# Nanobody variants against DNA transformation protein

Target, DNA transformation protein: MSVSNDFLEYILDQFSAWDDVSTQRMFGGAGLYRHGKMFGLVFDDVAYLKVDETNRGKYEESGSSPFKPFPERPTSVSYFEIPADILEDPEELIEWSAESLSIQQKRK

Starting nanobody: EVQLVESGGGLVQPGRSLTLSCAASGFTISGELMGWYRQAPGKQRELVAAIFGDSTTYADSVKGRFTISRDNAKNSIYLQMNSLRPEDTALYYCAALVFSRSGFYWGQGTQVTVSS

Predicted structure:
Amino acid sequence: MSVSNDFLEYILDQFSAWDDVSTQRMFGGAGLYRHGKMFGLVFDDVAYLKVDETNRGKYEESGSSPFKPFPERPTSVSYFEIPADILEDPEELIEWSAESLSIQQKRK
Amino acid sequence: EVQLVESGGGLVQPGRSLTLSCAASGFTISGELMGWYRQAPGKQRELVAAIFGDSTTYADSVKGRFTISRDNAKNSIYLQMNSLRPEDTALYYCAALVFSRSGFYWGQGTQVTVSS
């Protein structure tokens, strides 16, 4: 699992209108953070956002796949691939990412 | 609160073995991505081994010598280090990507020194 510097720079540029977005690299990928909470992940140059039952439906309608750290394991993680049209639209990306951050901010 | 506490480091002679332990608290490790990193003086931190479910991966420099394992009952991971070499000298960190808490976490590290 890996993430390229070019892809990570692209991701951060898409978030440029949303303050306090930062990244932390681990396990060959990166976590996407705002206000000290991880709301997204980047692995193998694919970006993912935190999902729960409040926002899951639109990811499923888009055909997004859940994050699978090892391909042989059944998915049990609640991060889903950001649809390409959302990732390429900074306003929509920020909107979907704010939902994911809200999910994380409610966790104790 | 998520905590990772490493233990088992020390000074050993080349060719000997050492077992590192990492006890986790604040989350259950069974569904999470766990691993070991190390950092030698003046070098970047490097991934040594990782475990997720039954899947493991290793750095090329340690394949065949090191084994990562997990004990869900003790909420701990381990690194069995065999045939130790001076170049294995480093501060060893336990690391986790905790999907249930959506965060990356590090322990404080345990020193391994391999020297005559």
């Amino acid at each position: 699992m890996s993430v390229s510097n070019d892809f990570l720079e692209y991701i951060l540029d898409q978030f440029s209108a949303w303050d306090d977005v930062s990244t932390q690299r681990m396990f060959g990928g990166a976590g996407l953070y705002r206000h000290g909470k991880m709301f997204g992940l980047v692995f193998d140059d694919v970006a993912y956002l935190k999902v729960d039952e409040t926002n899951r439906g639109k990811y499923e309608e888009s055909g997004s796949s859940p994050f699978k750290p090892f391909p042989e394991r059944p998915t049990s993680v609640s991060y889903f691939e950001i649809p390409a049209d959302i990732l390429e639209d900074p306003e929509e990306l920020i909107e979907w990412s704010a939902e994911s951050l809200s999910i994380q901010q409610k966790r104790k | 609160e998520v905590q990772l506490v490493e233990s088992g480091g020390g000074l050993v002679q080349p060719g000997r073995s050492l077992t590192l332990s990492c006890a986790a608290s604040g989350f259950t490790i069974s569904g999470e991505l766990m691993g070991w990193y190390r950092q030698a003086p003046g070098k970047q931190r490097e991934l040594v081994a990782a475990i997720f479910g039954d899947s493991t991966t290793y750095a090329d420099s340690v394949k065949g010598r090191f084994t990562i394992s997990r004990d869900n009952a003790k909420n701990s991971i381990y690194l069995q280090m065999n045939s130790l070499r001076p170049e294995d000298t480093a501060l060893y960190y336990c690391a986790a990507l905790v999907f249930s808490r959506s965060g990356f976490y590090w322990g404080q590290g345990t020193q391994v020194t391999v020297s005559s």

Every structure and binding outcome here is a prediction from a modeled complex, not a measurement.

## CDR2 and the target loop around Phe70

The first mutant, S55G (numbered sequentially along each chain), is predicted to bind better and becomes the parent sequence. In the binder's CDR2, Ser55 rests against target Phe70, whereas glycine only grazes target Phe70 and Arg73. Binder Ser102 also gains contact with target Gln104. Since local packing decreases, the benefit may come from glycine's backbone freedom.

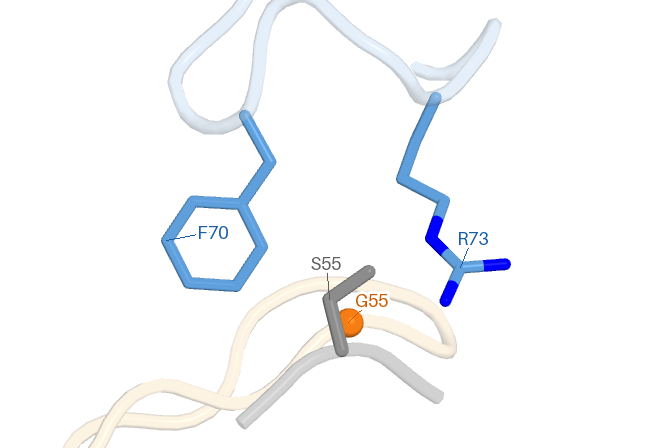
S55G beside target Phe70 and Arg73, with the old side chain in gray, the new residue in orange and target residues in blue. Each close-up shows one of several predicted models, with close polar atoms joined by dashes; a bond that most other predictions lack is treated as absent in the text.

L33M+G55Y+T56L+R101D ranks worse and is dropped. In CDR1, Met33 keeps leucine's contact with target Phe27 and reaches target Met1 and Phe43. Tyr55 lies against target Phe70, Leu56 loses threonine's light touch there, and Asp101 in CDR3 brushes target Arg107 but no longer Lys108. The binder shifts, and its Phe52 leaves target Thr75 and Val77, though no single edit can be blamed.

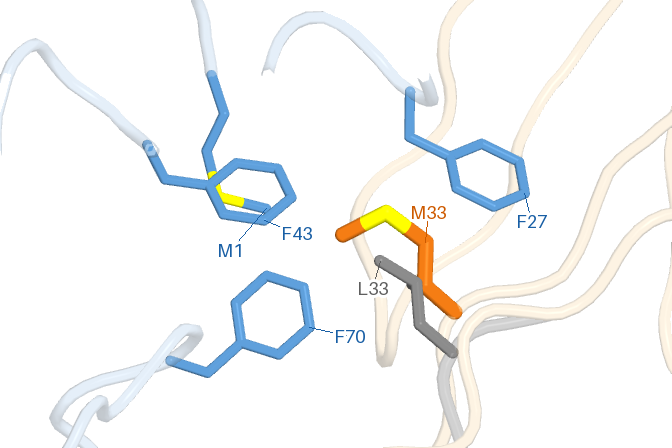
L33M with target Met1, Phe27, Phe43 and Phe70.

I51F is computed to be strongly unfavorable. Ile51 in CDR2 has only marginal contact with target Phe70, yet the mutant cannot be placed reliably on the target. The contacts do not explain this, although a bulky ring might disturb the nanobody's own packing beneath the loop.

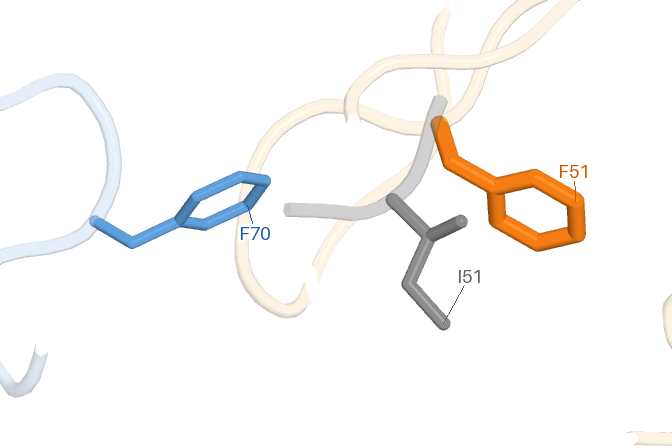
I51F near target Phe70.

At the next position, F52L is predicted to bind worse. The binder's Phe52 spans target Pro69, Phe70, Thr75 and Val77, while leucine holds only Pro69 and Phe70. Hydrophobic character alone seems insufficient here, as the broad aromatic ring covers more of this target loop.

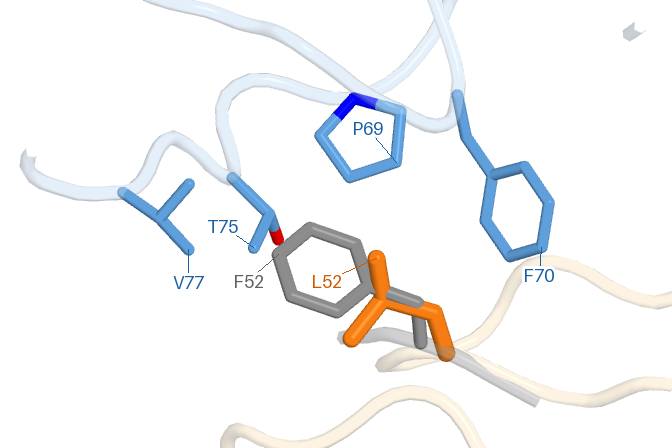
F52L against target Pro69, Phe70, Thr75 and Val77.

## CDR3, CDR1 and the surface around target Phe27

I29V+T57I+R101P+G103R is a poorer predicted binder than the parent sequence. Binder position 29 stays off the interface, position 57 stays against target Phe70, and Pro101 retains only a faint contact with target Lys108. Arg103 replaces a glycine that skims target Tyr33 and Met38, and it hydrogen bonds to the backbone of target Gly36. However, binder Leu97 loses target Phe43 and binder Phe99 loses target Leu41. New polar contacts may not repay that lost hydrophobic packing.

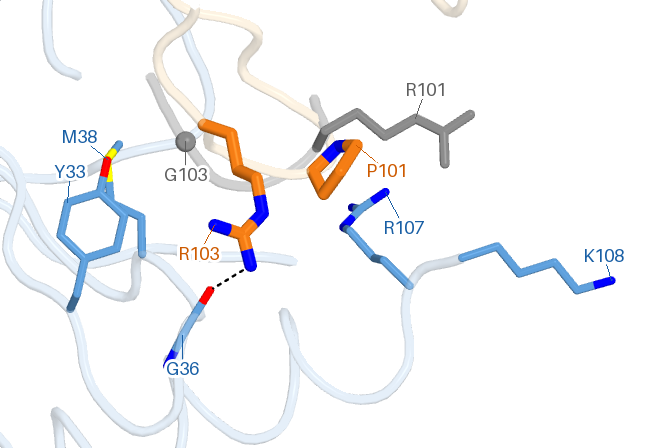
R101P+G103R with target Tyr33, Gly36, Met38, Arg107 and Lys108.

L97Y ranks far worse. Leu97 in CDR3 sits in a hydrophobic patch formed by target Phe27, Met38, Leu41 and Phe43, and the tyrosine mutant yields no dependable complex. One plausible cause is the cost of burying a hydroxyl among side chains that offer it no good hydrogen bonding partner.

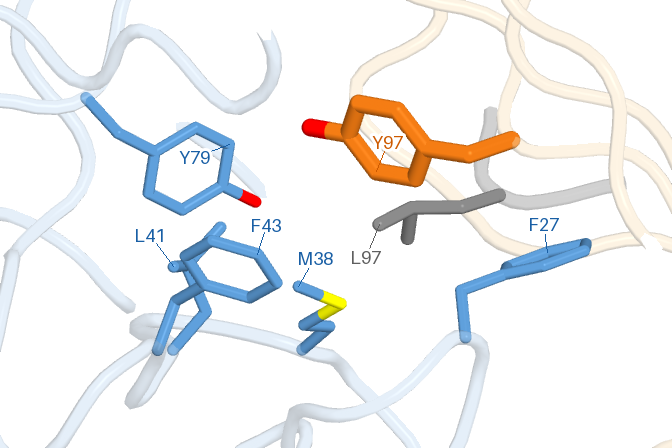
L97Y among target Phe27, Met38, Leu41, Phe43 and Tyr79.

The combination L33I+G55D+R101A+G103R is computed to be unfavorable. On the binder, Ile33 still meets target Phe27, Asp55 now leans on target Phe70, Ala101 has no lasting contact, and Arg103 merely approaches target Gly36. Binder Phe52 loses target Val77, and binder Leu97 loses target Phe43. The cost may lie in this thinner packing, but the edits cannot be separated.

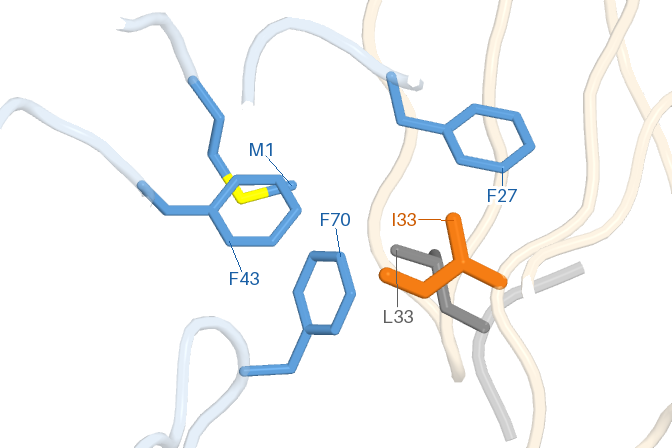
L33I with target Met1, Phe27, Phe43 and Phe70.

With G35W, the nanobody is predicted to bind much worse. Gly35, at the end of CDR1, lies just within reach of target Phe27, and tryptophan leaves the binding arrangement uncertain. The absence of a side chain probably makes room for the target's ring.

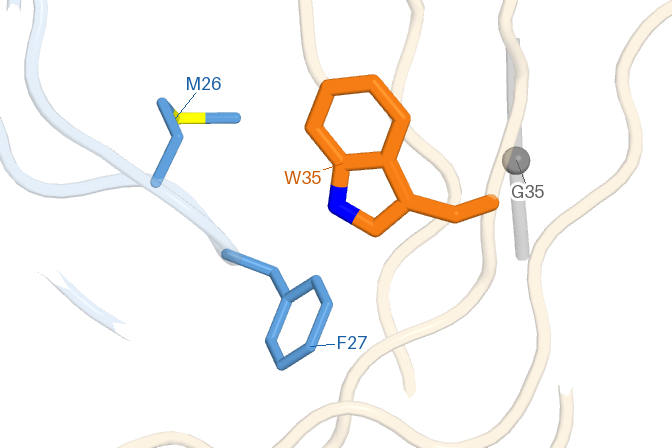
G35W beside target Met26 and Phe27.

A95V+F99Y+S102Y+G103M ranks far worse. Each edit enlarges a CDR3 residue. In the parent sequence, Ala95 lies near target Met26 and Phe27, Phe99 nestles among target Leu41, Phe67, Pro69, Val77 and Tyr79, Ser102 meets target Gln104, and Gly103 skirts target Tyr33 and Met38. Crowding is a reasonable guess, but the mutant has no trustworthy structure to check it against.

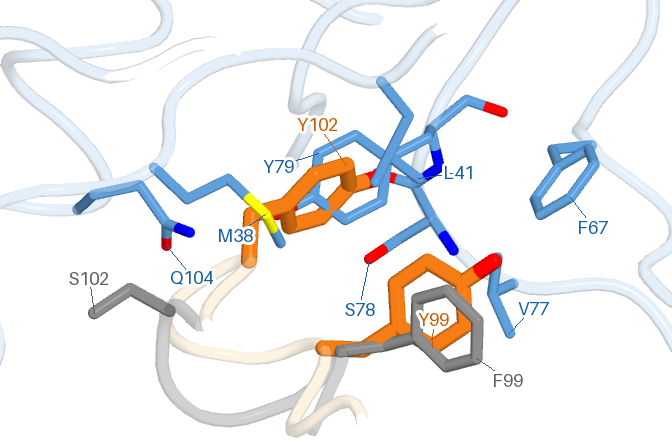
F99Y+S102Y, laid onto the parent sequence's pose, with target Met38, Leu41, Phe67, Val77, Tyr79 and Gln104.

G35L gives a much poorer predicted binder. Leucine replaces the glycine bordering target Phe27, and no convincing complex forms. With an aliphatic side chain faring as badly as tryptophan, bulk is the likely problem at binder position 35.

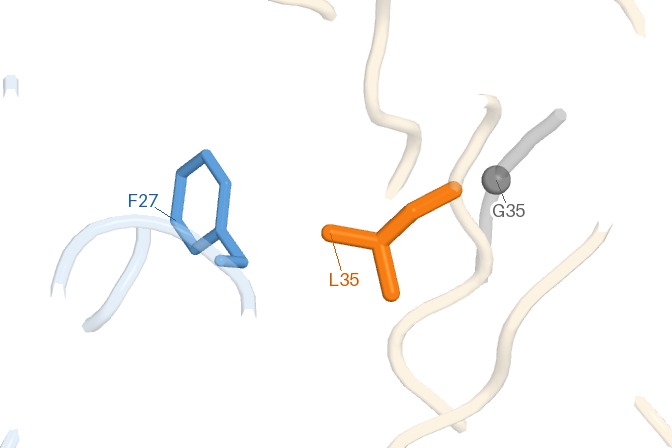
G35L next to target Phe27.

## The polar rim and the adjoining hydrophobic face

D54W is computed to be highly unfavorable. Asp54 in CDR2 forms a salt bridge with target Arg73, whereas tryptophan finds no stable partner. Binder Phe52 also loses target Thr75 and Val77, and binder Phe99 loses target Leu41. Hydrogen bonds gained from binder Ser102 to target Lys50 and Gln104 do not compensate, suggesting that the charge pair helps seat CDR2.

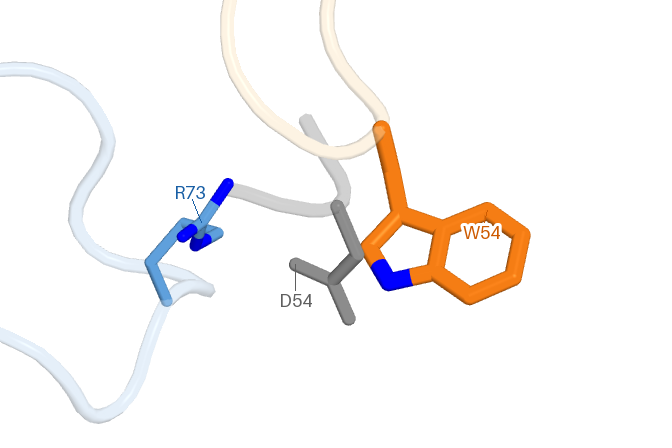
D54W near target Arg73.

S102G ranks better and joins S55G in the parent sequence. Ser102 in CDR3 rests on target Gln104, while glycine only brushes target Met38, Tyr79 and Gln104. The backbone of binder Phe99 gains a hydrogen bond to target Tyr79, so removing the side chain may let the loop settle into a better position.

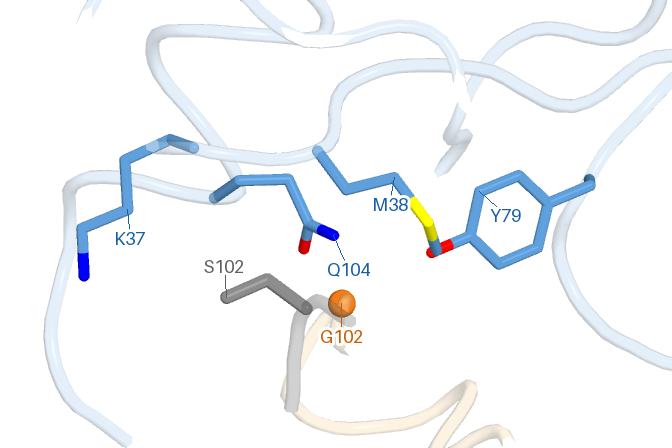
S102G with target Lys37, Met38, Tyr79 and Gln104.

M34V+G35M+A50L+A96K is predicted to bind far worse. Binder Ala50 sits directly against target Phe27, and the other original residues lie at that ring's margins. The mutant's placement is unresolved. Larger residues at 35 and 50 could fill the space the ring needs, which would fit the single edits at 35, though nothing is isolated here.

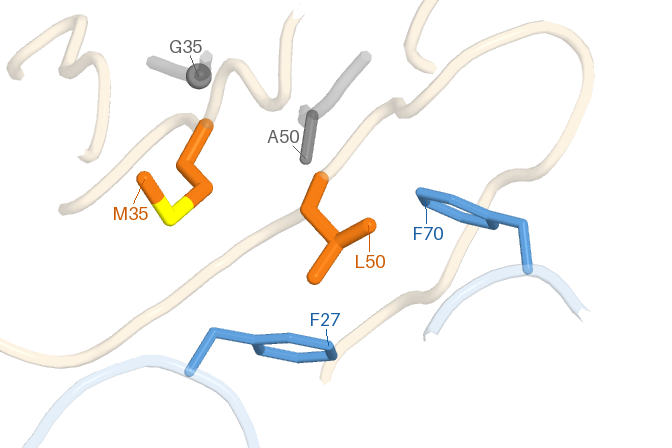
G35M+A50L with target Phe27 and Phe70.

T56E+T57R+A96S+F104I is computed to be favorable, and all its edits enter the parent sequence. In CDR2, Arg57 keeps threonine's contact with target Phe70 and adds a salt bridge to target Glu72. In CDR3, Ile104 retains target Gln24 and Met26, gives up Phe27, and makes a backbone hydrogen bond to target Tyr33. Binder Glu56 and Ser96 remain peripheral, while binder Leu33 and Ala95 gain packing with target Phe70 and Met26, respectively. The charge pair is an attractive explanation, but the credit belongs to the set.

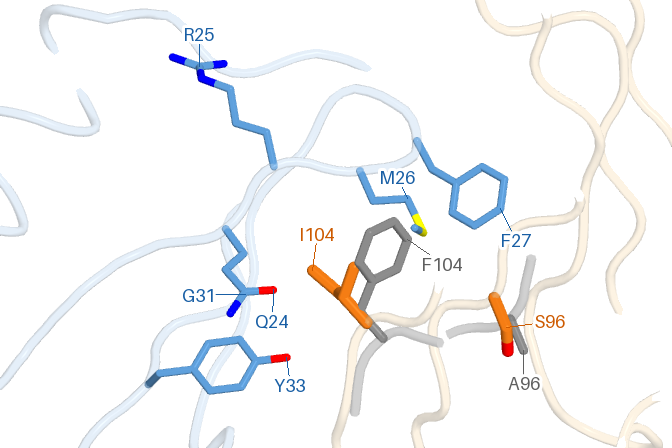
A96S+F104I with target Gln24, Arg25, Met26, Phe27, Gly31 and Tyr33.

## CDR3 against the target's strands

F99L makes a far poorer predicted binder. Leucine keeps the contacts with target Val77 and Tyr79, including the backbone hydrogen bond, but misses target Leu41, Phe67 and Pro69. Binder Leu97 loses target Leu41 as well. This hydrophobic site appears to need the full reach of the phenyl ring.

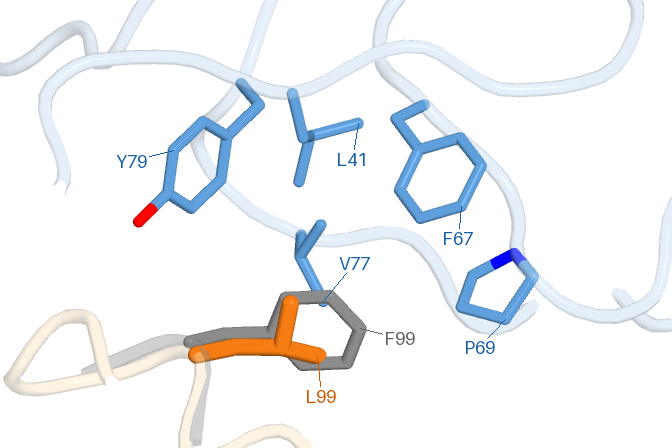
F99L among target Leu41, Phe67, Pro69, Val77 and Tyr79.

The reversal G102S ranks much worse than the parent sequence. Serine touches more of the target than glycine does, lying against Lys37 and Met38 and hydrogen bonding to Gln104. Yet binder Phe99 loses its backbone bond to target Tyr79, and binder Leu97 parts from target Leu41. That bond accompanies glycine in both directions of the swap, suggesting that loop position matters more than serine's own contacts.

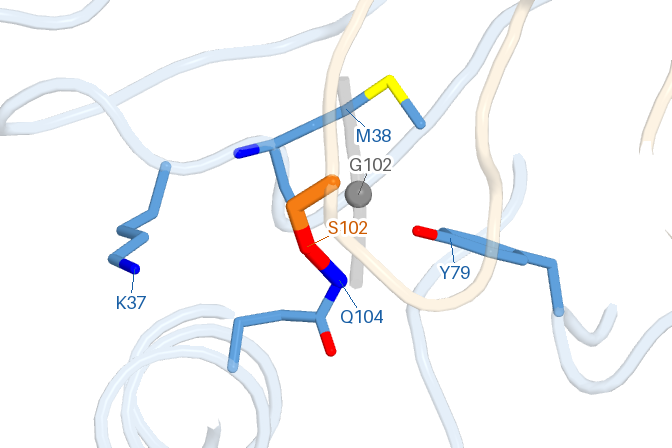
G102S beside target Lys37, Met38, Tyr79 and Gln104.

G103A is predicted to bind far worse. Glycine skims target Tyr33 and Met38, and alanine only Met38. The larger changes are elsewhere: binder Ala95 loses target Met26, binder Leu97 loses target Leu41, and the bond from binder Phe99 to target Tyr79 disappears. Even a methyl group may be enough to alter the turn of CDR3.

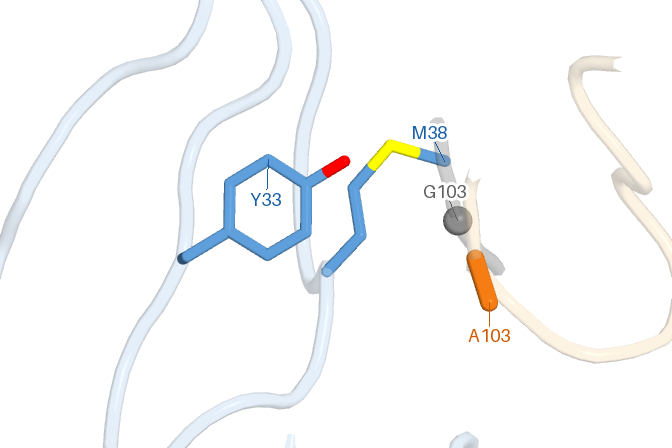
G103A near target Tyr33 and Met38.

L97F ranks about the same, so the parent sequence keeps leucine. Phenylalanine preserves the contacts with target Phe27, Met38, Leu41 and Phe43 and adds Met26 and Ala30, without a clear predicted gain. Because a ring is tolerated, the L97Y result more likely reflects the hydroxyl than aromatic bulk.

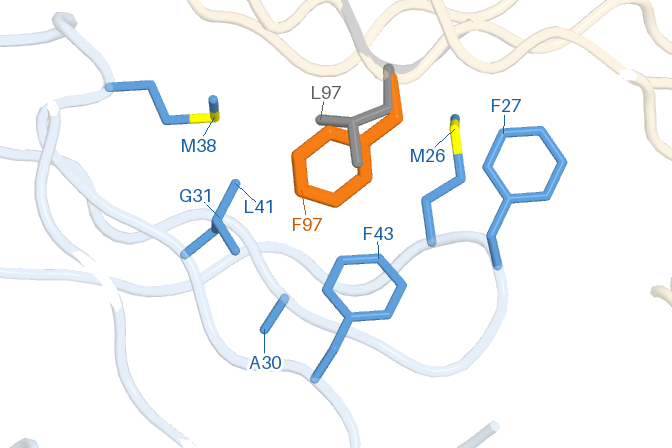
L97F among target Met26, Phe27, Ala30, Met38, Leu41 and Phe43.

## The interface as a whole

The best design of the series is S55G+T56E+T57R+A96S+S102G+F104I. It ranks far better than the starting nanobody, and its interface is modeled with confidence.

Final nanobody: EVQLVESGGGLVQPGRSLTLSCAASGFTISGELMGWYRQAPGKQRELVAAIFGDGERYADSVKGRFTISRDNAKNSIYLQMNSLRPEDTALYYCASLVFSRGGIYWGQGTQVTVSS

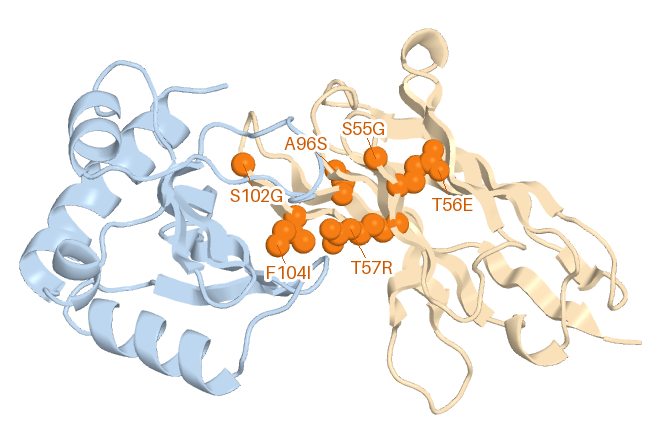
The whole final complex, with the target in pale blue, the binder in pale orange and side chains that differ from the start as orange spheres.

The predictions favor a binder that offers target Phe27 a roomy hydrophobic pocket. Binder Leu33, Tyr37, Leu47, Ala50 and Leu97 surround that ring, with Tyr37 also hydrogen bonding to the residue's backbone, and Gly35 appears to keep the space open. Position 97 accepts leucine or phenylalanine. Next door, binder Tyr37, Ala95, Ile104 and Trp106 cover target Met26.

Phenylalanine is preferred at binder positions 52 and 99, where it spreads over the target surface around Pro69 and Val77. At the rim, the models favor an acidic Asp54 facing target Arg73. Binder Arg57 pairs with target Glu72, although its benefit is seen only alongside other edits. Glycine is favored at binder positions 55, 102 and 103, with the CDR3 pair apparently helping Phe99 keep its backbone bond to target Tyr79.

On the binder, the predictions argue against bulk at 35, phenylalanine at 51, tyrosine at 97, leucine at 52 or 99, trading Asp54 for a large hydrophobe, and even small side chains at 102 or 103. They also disfavor extra polar contacts at the edge when these come at the expense of the central hydrophobic packing.